The target was a SET domain-containing protein from the Parcubacteria group.

Target sequence: MARPHRPPQFKLRTRKSAAGIGLYAEEAIPKNRFVIEYWGKLVSDARAEKILGKYLFDLENGKHIAGGTRKNIARYINHSCRPNCESRTVGNRVYIFSIKKIKAGDELTYDYGEEYFDGFIKEVGCRCVKCA

Starting binder sequence: SEERERAFRELERAMMEYAREAKAELEREGFSADNVMRALREAVERLRRYAEERGIELTNDDANELAEAFVEYVLFGQ

In silico complex, binder last:
């Protein structure tokens, strides 16, 4: 029973940002709407420790999503301490919602939380627009 | 295996009924993350009671899969 991952509900585009690459709205996004799913292969926490690179999403249930695939453009959503989006984990899937109106041209961001700083991020530091 | 599959389908039917009810409410209240997650928590509690009343084991894996199906329906279903 493989349910397909959900594509973006709005027009989005990657662009250069202070954090390297970011994901930007190409149209207005109303407050409180589903925007995009963060998706990738489901991997155990033990396997995730062996993956070199970034774009791991901790499900906090013993597993991670390995989101390093190019088709997962949600991987480009950068952290902000004053975000316009938030993530919600349901089972082994992660949905990104807007929490305020987002204007065309605005960068999408969500708060990664402290637990996202485990292994890799804690050692290299946060690179969001605010913390960079 | 056939018994577990049949049990799962019974749980799935109940959960999808809860999802239809929740979607009608969410259409009125809005599909914010908080509203969707609250509806999900309530549906899972109803599902646990349903399973207990019928002597069906609701495993964590089943609950996770049905939670995914619930959210998929309320956000994208018809």

All structures and binding effects described here were predicted by computation, and none was measured experimentally.

## Variant 1: position 40

For predicted binding to the target, L40→F was very harmful. In helix 2 of the binder, leucine had rested against target V90. Phenylalanine kept that contact, but binder E68 lost its salt bridge to target R3 and its contact with G91, suggesting that the larger ring disturbed the fit nearby. The starting design remained the parent sequence, the best so far and the basis for the next comparison.

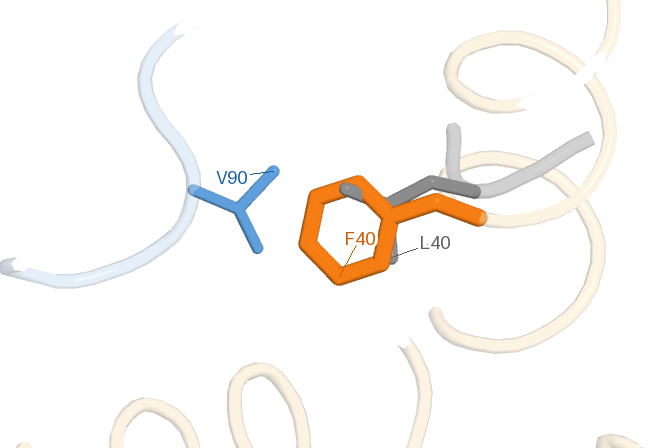
L40→F beside target V90, with the old side chain in gray, the new one in orange and target residues in blue. Only one of the repeated predictions is pictured each time, with dashes for its possible hydrogen bonds; the description keeps to bonds found in a majority of the models.

## Variant 2: position 75

The L75→W form of the binder was predicted to grip the target less tightly. Tryptophan, like leucine, lay against target F97 from helix 3. Binder F76 gained contact with target Y95, but A33 parted from target R88 and E72 lost its hydrogen bond to Y95. The bulky indole may have shifted its neighbours, and it was not retained.

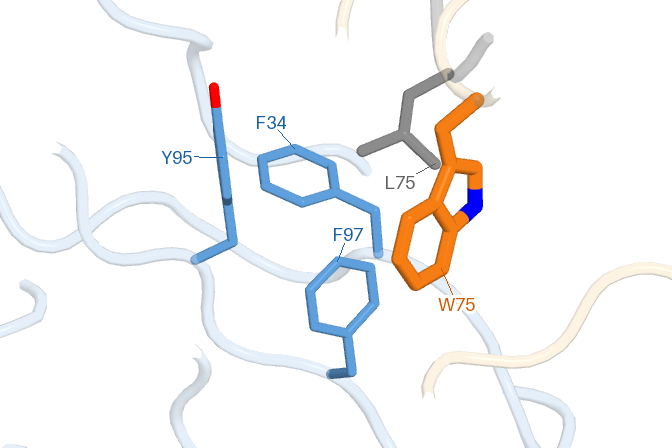
L75→W with target F34, Y95 and F97.

## Variant 3: position 68

The model suggested that E68→D left affinity far lower than before. From helix 3, glutamate had formed a salt bridge with target R3, touched G91 and R93, and hydrogen-bonded to the backbone of N92. Of these, aspartate kept only the R93 contact. Since the charge was unchanged, the shorter reach was the likely cause, and glutamate stayed.

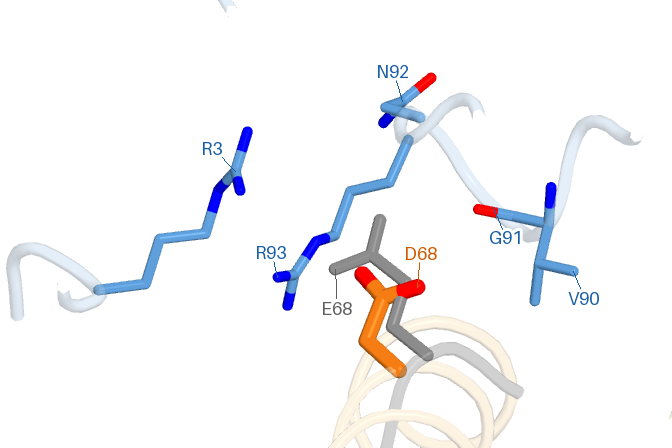
E68→D with target R3 and the stretch from V90 to R93.

## Variant 4: positions 37 and 68

M37→R/E68→K was strongly detrimental to predicted binding, and the binder could not be placed reliably. Methionine in helix 2 had lain against target R88 and V90, and glutamate near R3 and R93. Both substitutions brought positive charge towards target arginines, so repulsion was plausible, although their effects could not be separated. Neither was kept.

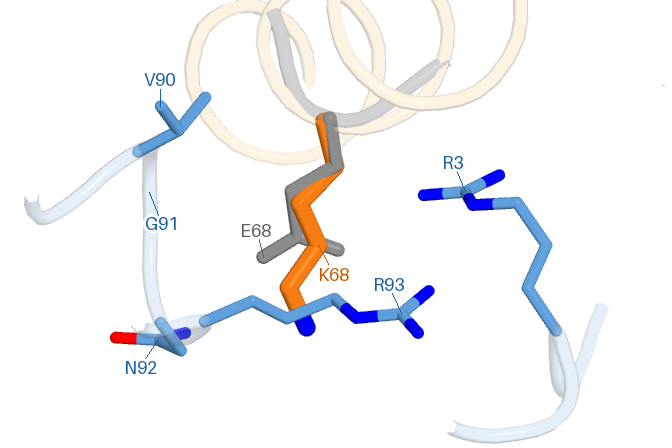
E68→K near target R3, N92 and R93, with the variant laid onto the earlier design's pose.

## Variant 5: positions 65, 67 and 72

The E65→Q/A67→L/E72→Q binder was expected to hold the target far less tightly, and no dependable binding arrangement emerged. In the parent's helix 3, E65 had made a backbone hydrogen bond to target R3, and A67 had grazed V90. E72 had formed salt bridges with target R6 and R93 and a hydrogen bond with Y95. Lost charge or crowding by leucine could each have contributed, and the variant was discarded.

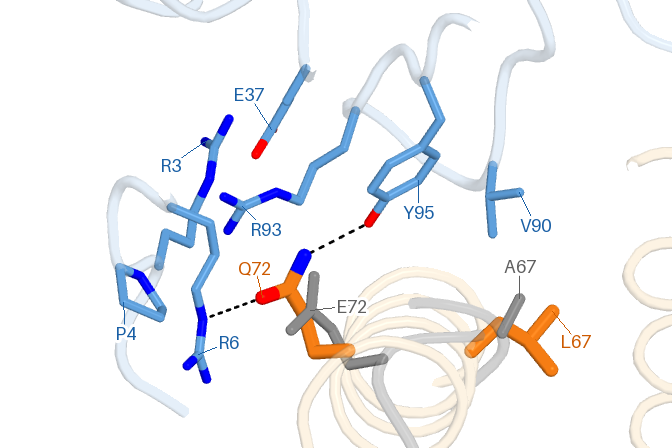
E72→Q and A67→L with target residues including R6, V90, R93 and Y95.

## Variant 6: positions 31 and 32

According to the model, F31→H/S32→K lowered affinity. Both positions lay in the binder loop before helix 2. Lysine met target N32 as serine had, while histidine kept phenylalanine's faint contact with N32 but not that with F97. Binder A33 also left target R88, and L75 left F97. The more polar loop may have supported this edge of the interface less well, and the parent sequence was unchanged.

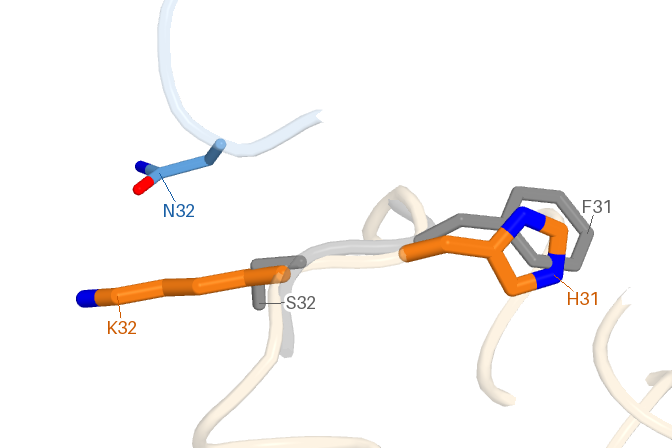
S32→K and F31→H beside target N32.

## Variant 7: positions 65 and 76

For predicted binding, E65→D/F76→L was essentially inconsequential. Aspartate lacked the backbone hydrogen bond to target R3, while leucine, in the binder's terminal loop, met target R6 and F34 as phenylalanine had. The E68 salt bridge to R3 and the E72 hydrogen bond to Y95 also disappeared, whereas L75 gained contact with Y95. Neither these polar links nor a ring at position 76 therefore seemed indispensable. The parent sequence was retained.

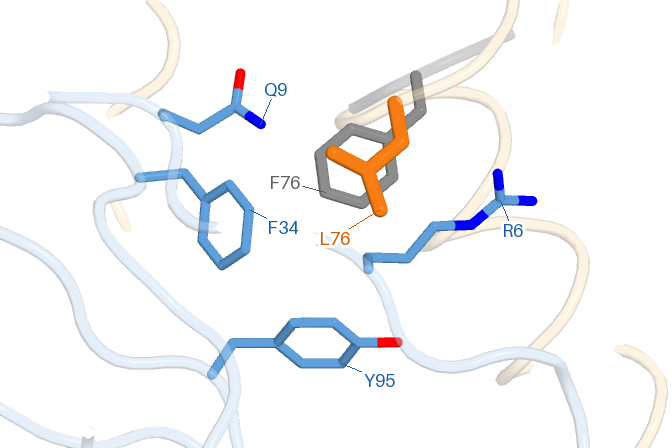
F76→L with target R6, Q9, F34 and Y95.

## Variant 8: position 75

The L75→E form gripped the target much less tightly in the prediction. Where leucine had sat against target F97, glutamate only brushed F34 and F97, and binder A33 lost contact with R88. A carboxylate is costly to remove from water and was probably a poor partner for these aromatic rings. Leucine was kept.

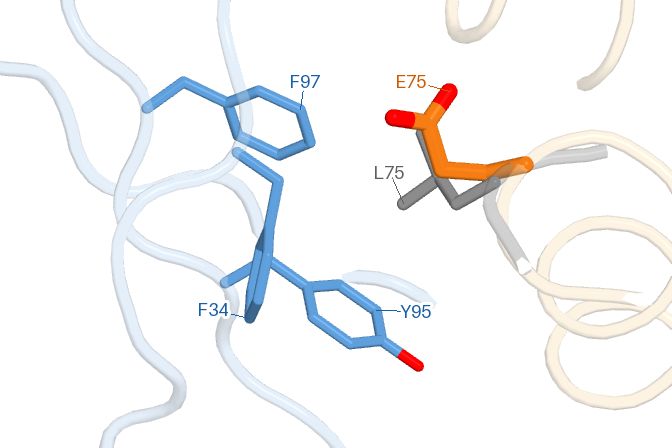
L75→E beside target F34, Y95 and F97.

## Variant 9: positions 31 and 72

The model placed the affinity of F31→T/E72→M below that of the parent sequence. Threonine, like phenylalanine, made only glancing contacts from the loop. Methionine lay along target R6, R93 and Y95 but could form neither the salt bridges nor the hydrogen bond of glutamate. Nonpolar contact appeared an incomplete replacement, although F31→T may have shared responsibility. Both substitutions were dropped.

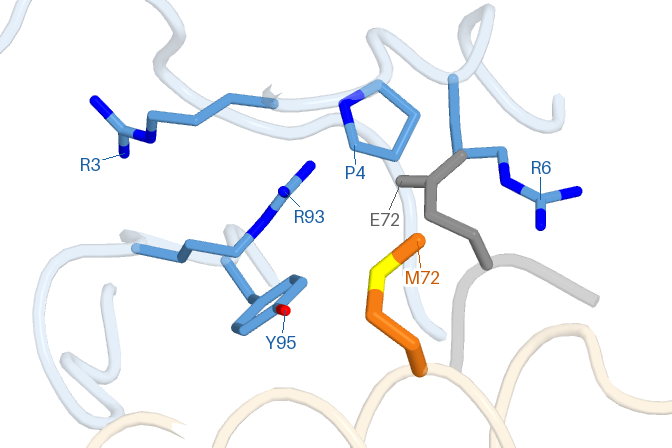
E72→M with target residues including R6, R93 and Y95.

## Variant 10: positions 33 and 64

For computed binding, A33→P/N64→D was beneficial. Proline kept alanine's contacts with target R88 and F97 and added N32, while aspartate touched target G91 as asparagine had. The E68 salt bridge to R3 was lost. Proline is often well accommodated at the start of a helix, as here in helix 2, and extra negative charge in helix 3 may have suited the arginine-rich surface. Neither effect was isolated, and the pair entered the parent sequence together.

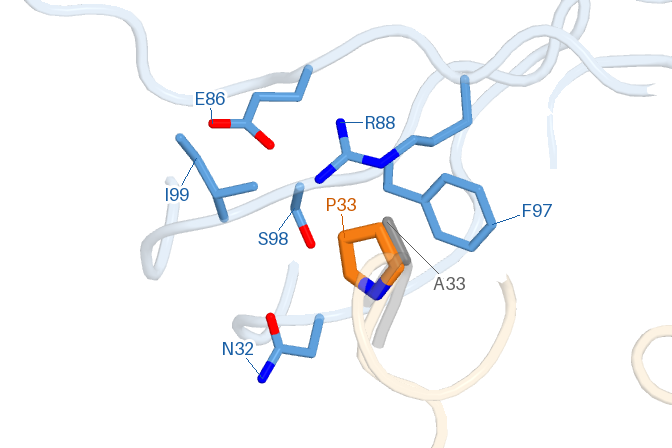
A33→P with target residues including N32, R88 and F97.

## Variant 11: position 75

The L75→A binder was predicted to hold the target far more weakly than the new parent. Alanine made no persistent contact where leucine had met target F97, and binder V71 lost contact with Y95, although F76 gained it. Together with the tryptophan and glutamate results, this implied a need for a medium-sized hydrophobic side chain. Leucine again stayed.

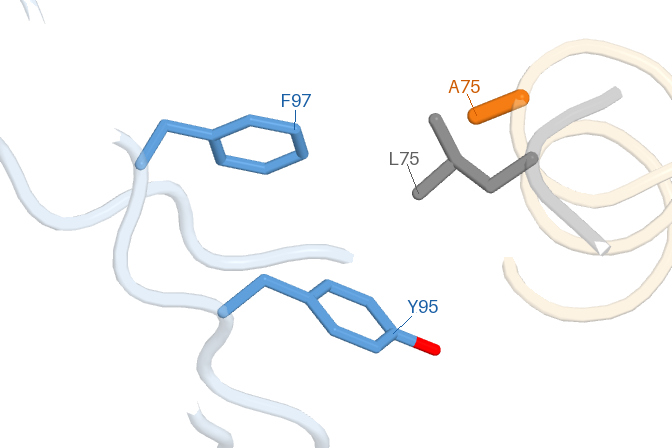
L75→A near target Y95 and F97.

## Variant 12: positions 68 and 72

Modelling indicated that E68→D/E72→P left affinity greatly reduced, with no trustworthy placement of the binder. The parent's E68 had hydrogen-bonded to the backbone of target N92, and E72 had paired with R6 and R93. Shortening E68 had already been damaging alone. Proline additionally removed a charge and probably distorted helix 3 by depriving it of a backbone hydrogen bond. The variant was set aside.

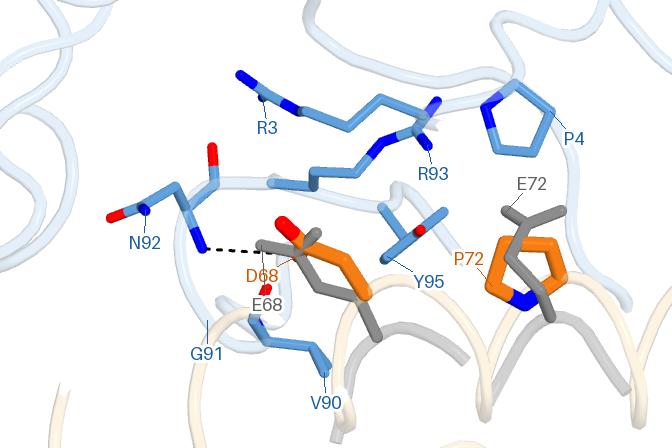
E68→D and E72→P with target residues including N92, R93 and Y95.

## Variant 13: position 12

E12→K was favourable for predicted binding. Neither residue made lasting contact with the target from this position in helix 1, and the only change at the interface was that binder E72 no longer touched target R3. The contacts did not explain the gain. K12 was carried forward in the parent sequence.

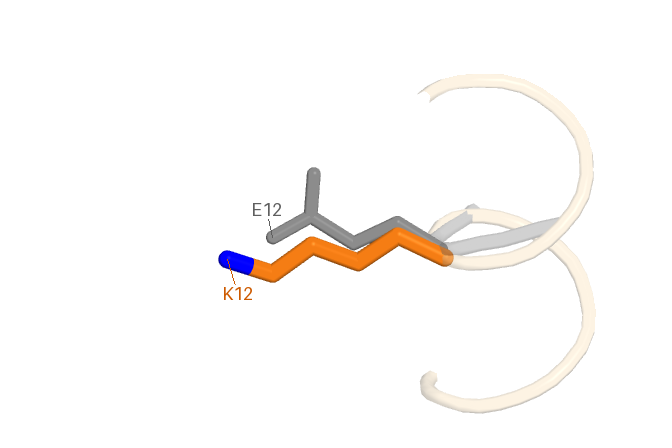
E12→K, with no target residue close enough to be drawn.

## Variant 14: positions 40, 72 and 76

The L40→Y/E72→Y/F76→L form had a far weaker computed grip on the target. Y40 still met target V90, but binder E68 lost contact with V90 and G91. Y72 touched target R6 without glutamate's salt bridges or hydrogen bond. L76 added target Q9 to its contacts, and binder V36 and L75 gained aromatic partners, yet these did not compensate. Since L76 had been tolerated earlier, the tyrosines were the likelier causes. None of the substitutions was kept.

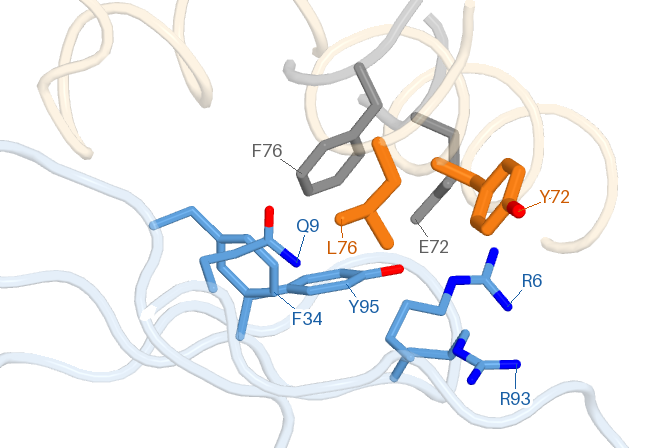
F76→L and E72→Y with target R6, Q9, F34, R93 and Y95.

## Variant 15: positions 14, 33 and 76

The model suggested that A14→V/P33→A/F76→R left affinity higher than before. Position 14, in helix 1, remained without steady target contact. The restored alanine kept target R88 and F97 but gave up N32, showing that proline was not required. Arginine only skimmed target R6, where phenylalanine had lain against R6 and F34. Meanwhile, binder L75 gained contacts with F34 and Y95 and a backbone hydrogen bond to R6. This closer seating may have explained the gain, though no single substitution could be credited. The variant became the parent sequence.

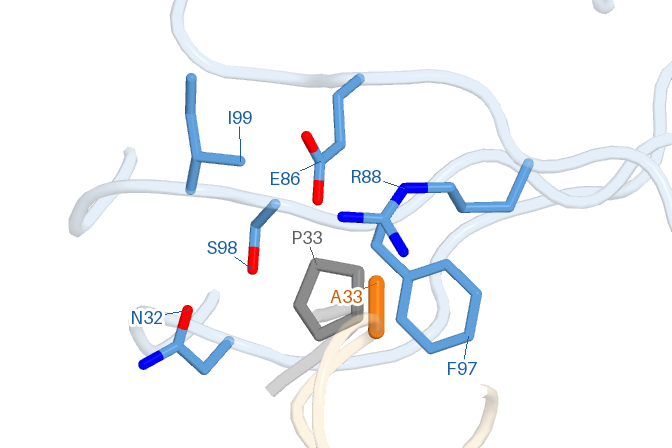
P33→A with target residues including N32, R88 and F97.

## Variant 16: positions 33, 68 and 76

For predicted binding, A33→I/E68→K/R76→Q was severely harmful, and the binder's position became uncertain. Isoleucine added bulk where alanine had met target R88 and F97, and glutamine replaced an arginine that had made little contact. Lysine reversed the charge beside target R93 and the N92 backbone. Its presence in variant 4 as well made it a suspect, but it was never tested alone. The parent sequence stood.

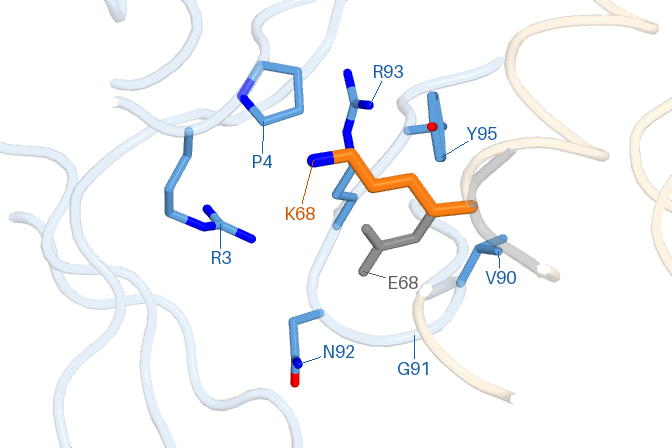
E68→K near target V90, N92 and R93, with the variant laid onto the earlier design's pose.

## Variant 17: positions 68 and 72

The E68→Q/E72→G binder was expected to grip the target much less tightly. Glutamine preserved glutamate's contacts, including the hydrogen bond to the target N92 backbone. Glycine made a backbone hydrogen bond to target R6, while L75 lost its own, and the salt bridges to R6 and R93 and the hydrogen bond to Y95 vanished. The contacts pointed mainly to position 72, where glycine may also have destabilised the helix, but neutralising E68 could have contributed. Neither substitution was adopted.

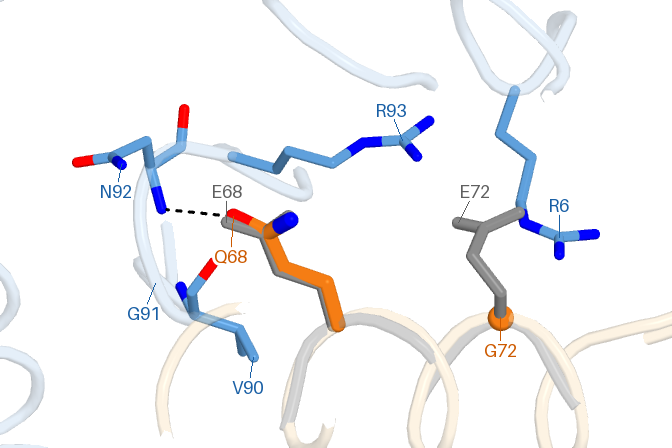
E68→Q and E72→G with target R6 and V90 to R93, with the old binder laid onto the new pose.

## The final design

Variant 15 was the best design overall, differing from the start by E12→K/A14→V/N64→D/F76→R. Its predicted binding was far better than that of the starting design, and its interface was modelled with confidence.

Final binder sequence: SEERERAFRELKRVMMEYAREAKAELEREGFSADNVMRALREAVERLRRYAEERGIELTNDDADELAEAFVEYVLRGQ

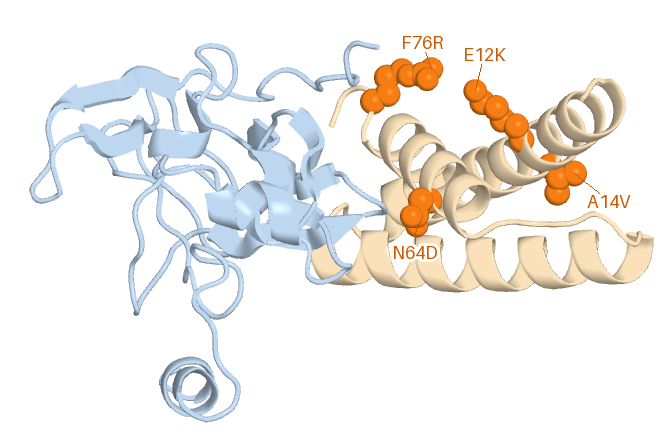
The whole final complex, with the target in pale blue, the binder in pale orange and side chains that differ from the start as orange spheres.

The predictions favoured a binder that presented helices 2 and 3 to the target's strands, combining compact hydrophobic side chains with well-placed acidic ones. Binder M37, L40 and V71 gathered around target V90, while L75 lay against F34, Y95 and F97. Leucine was preferred at positions 40 and 75. Alanine or proline fitted at position 33 beside target R88 and F97, and binder D34 paired with R88, although it was never varied.

Glutamate was favoured at binder position 68, apparently for its reach to the target N92 backbone, and at position 72, where it engaged R6, R93 and Y95. Every variant that replaced either fared worse, though most carried other substitutions too. Position 76 was more permissive, and contact with target R3 appeared dispensable. The changes to avoid, on these predictions, were aromatic bulk at position 40, a small, charged or oversized residue at 75, shortening or charge reversal at 68, and loss of the carboxylate at 72.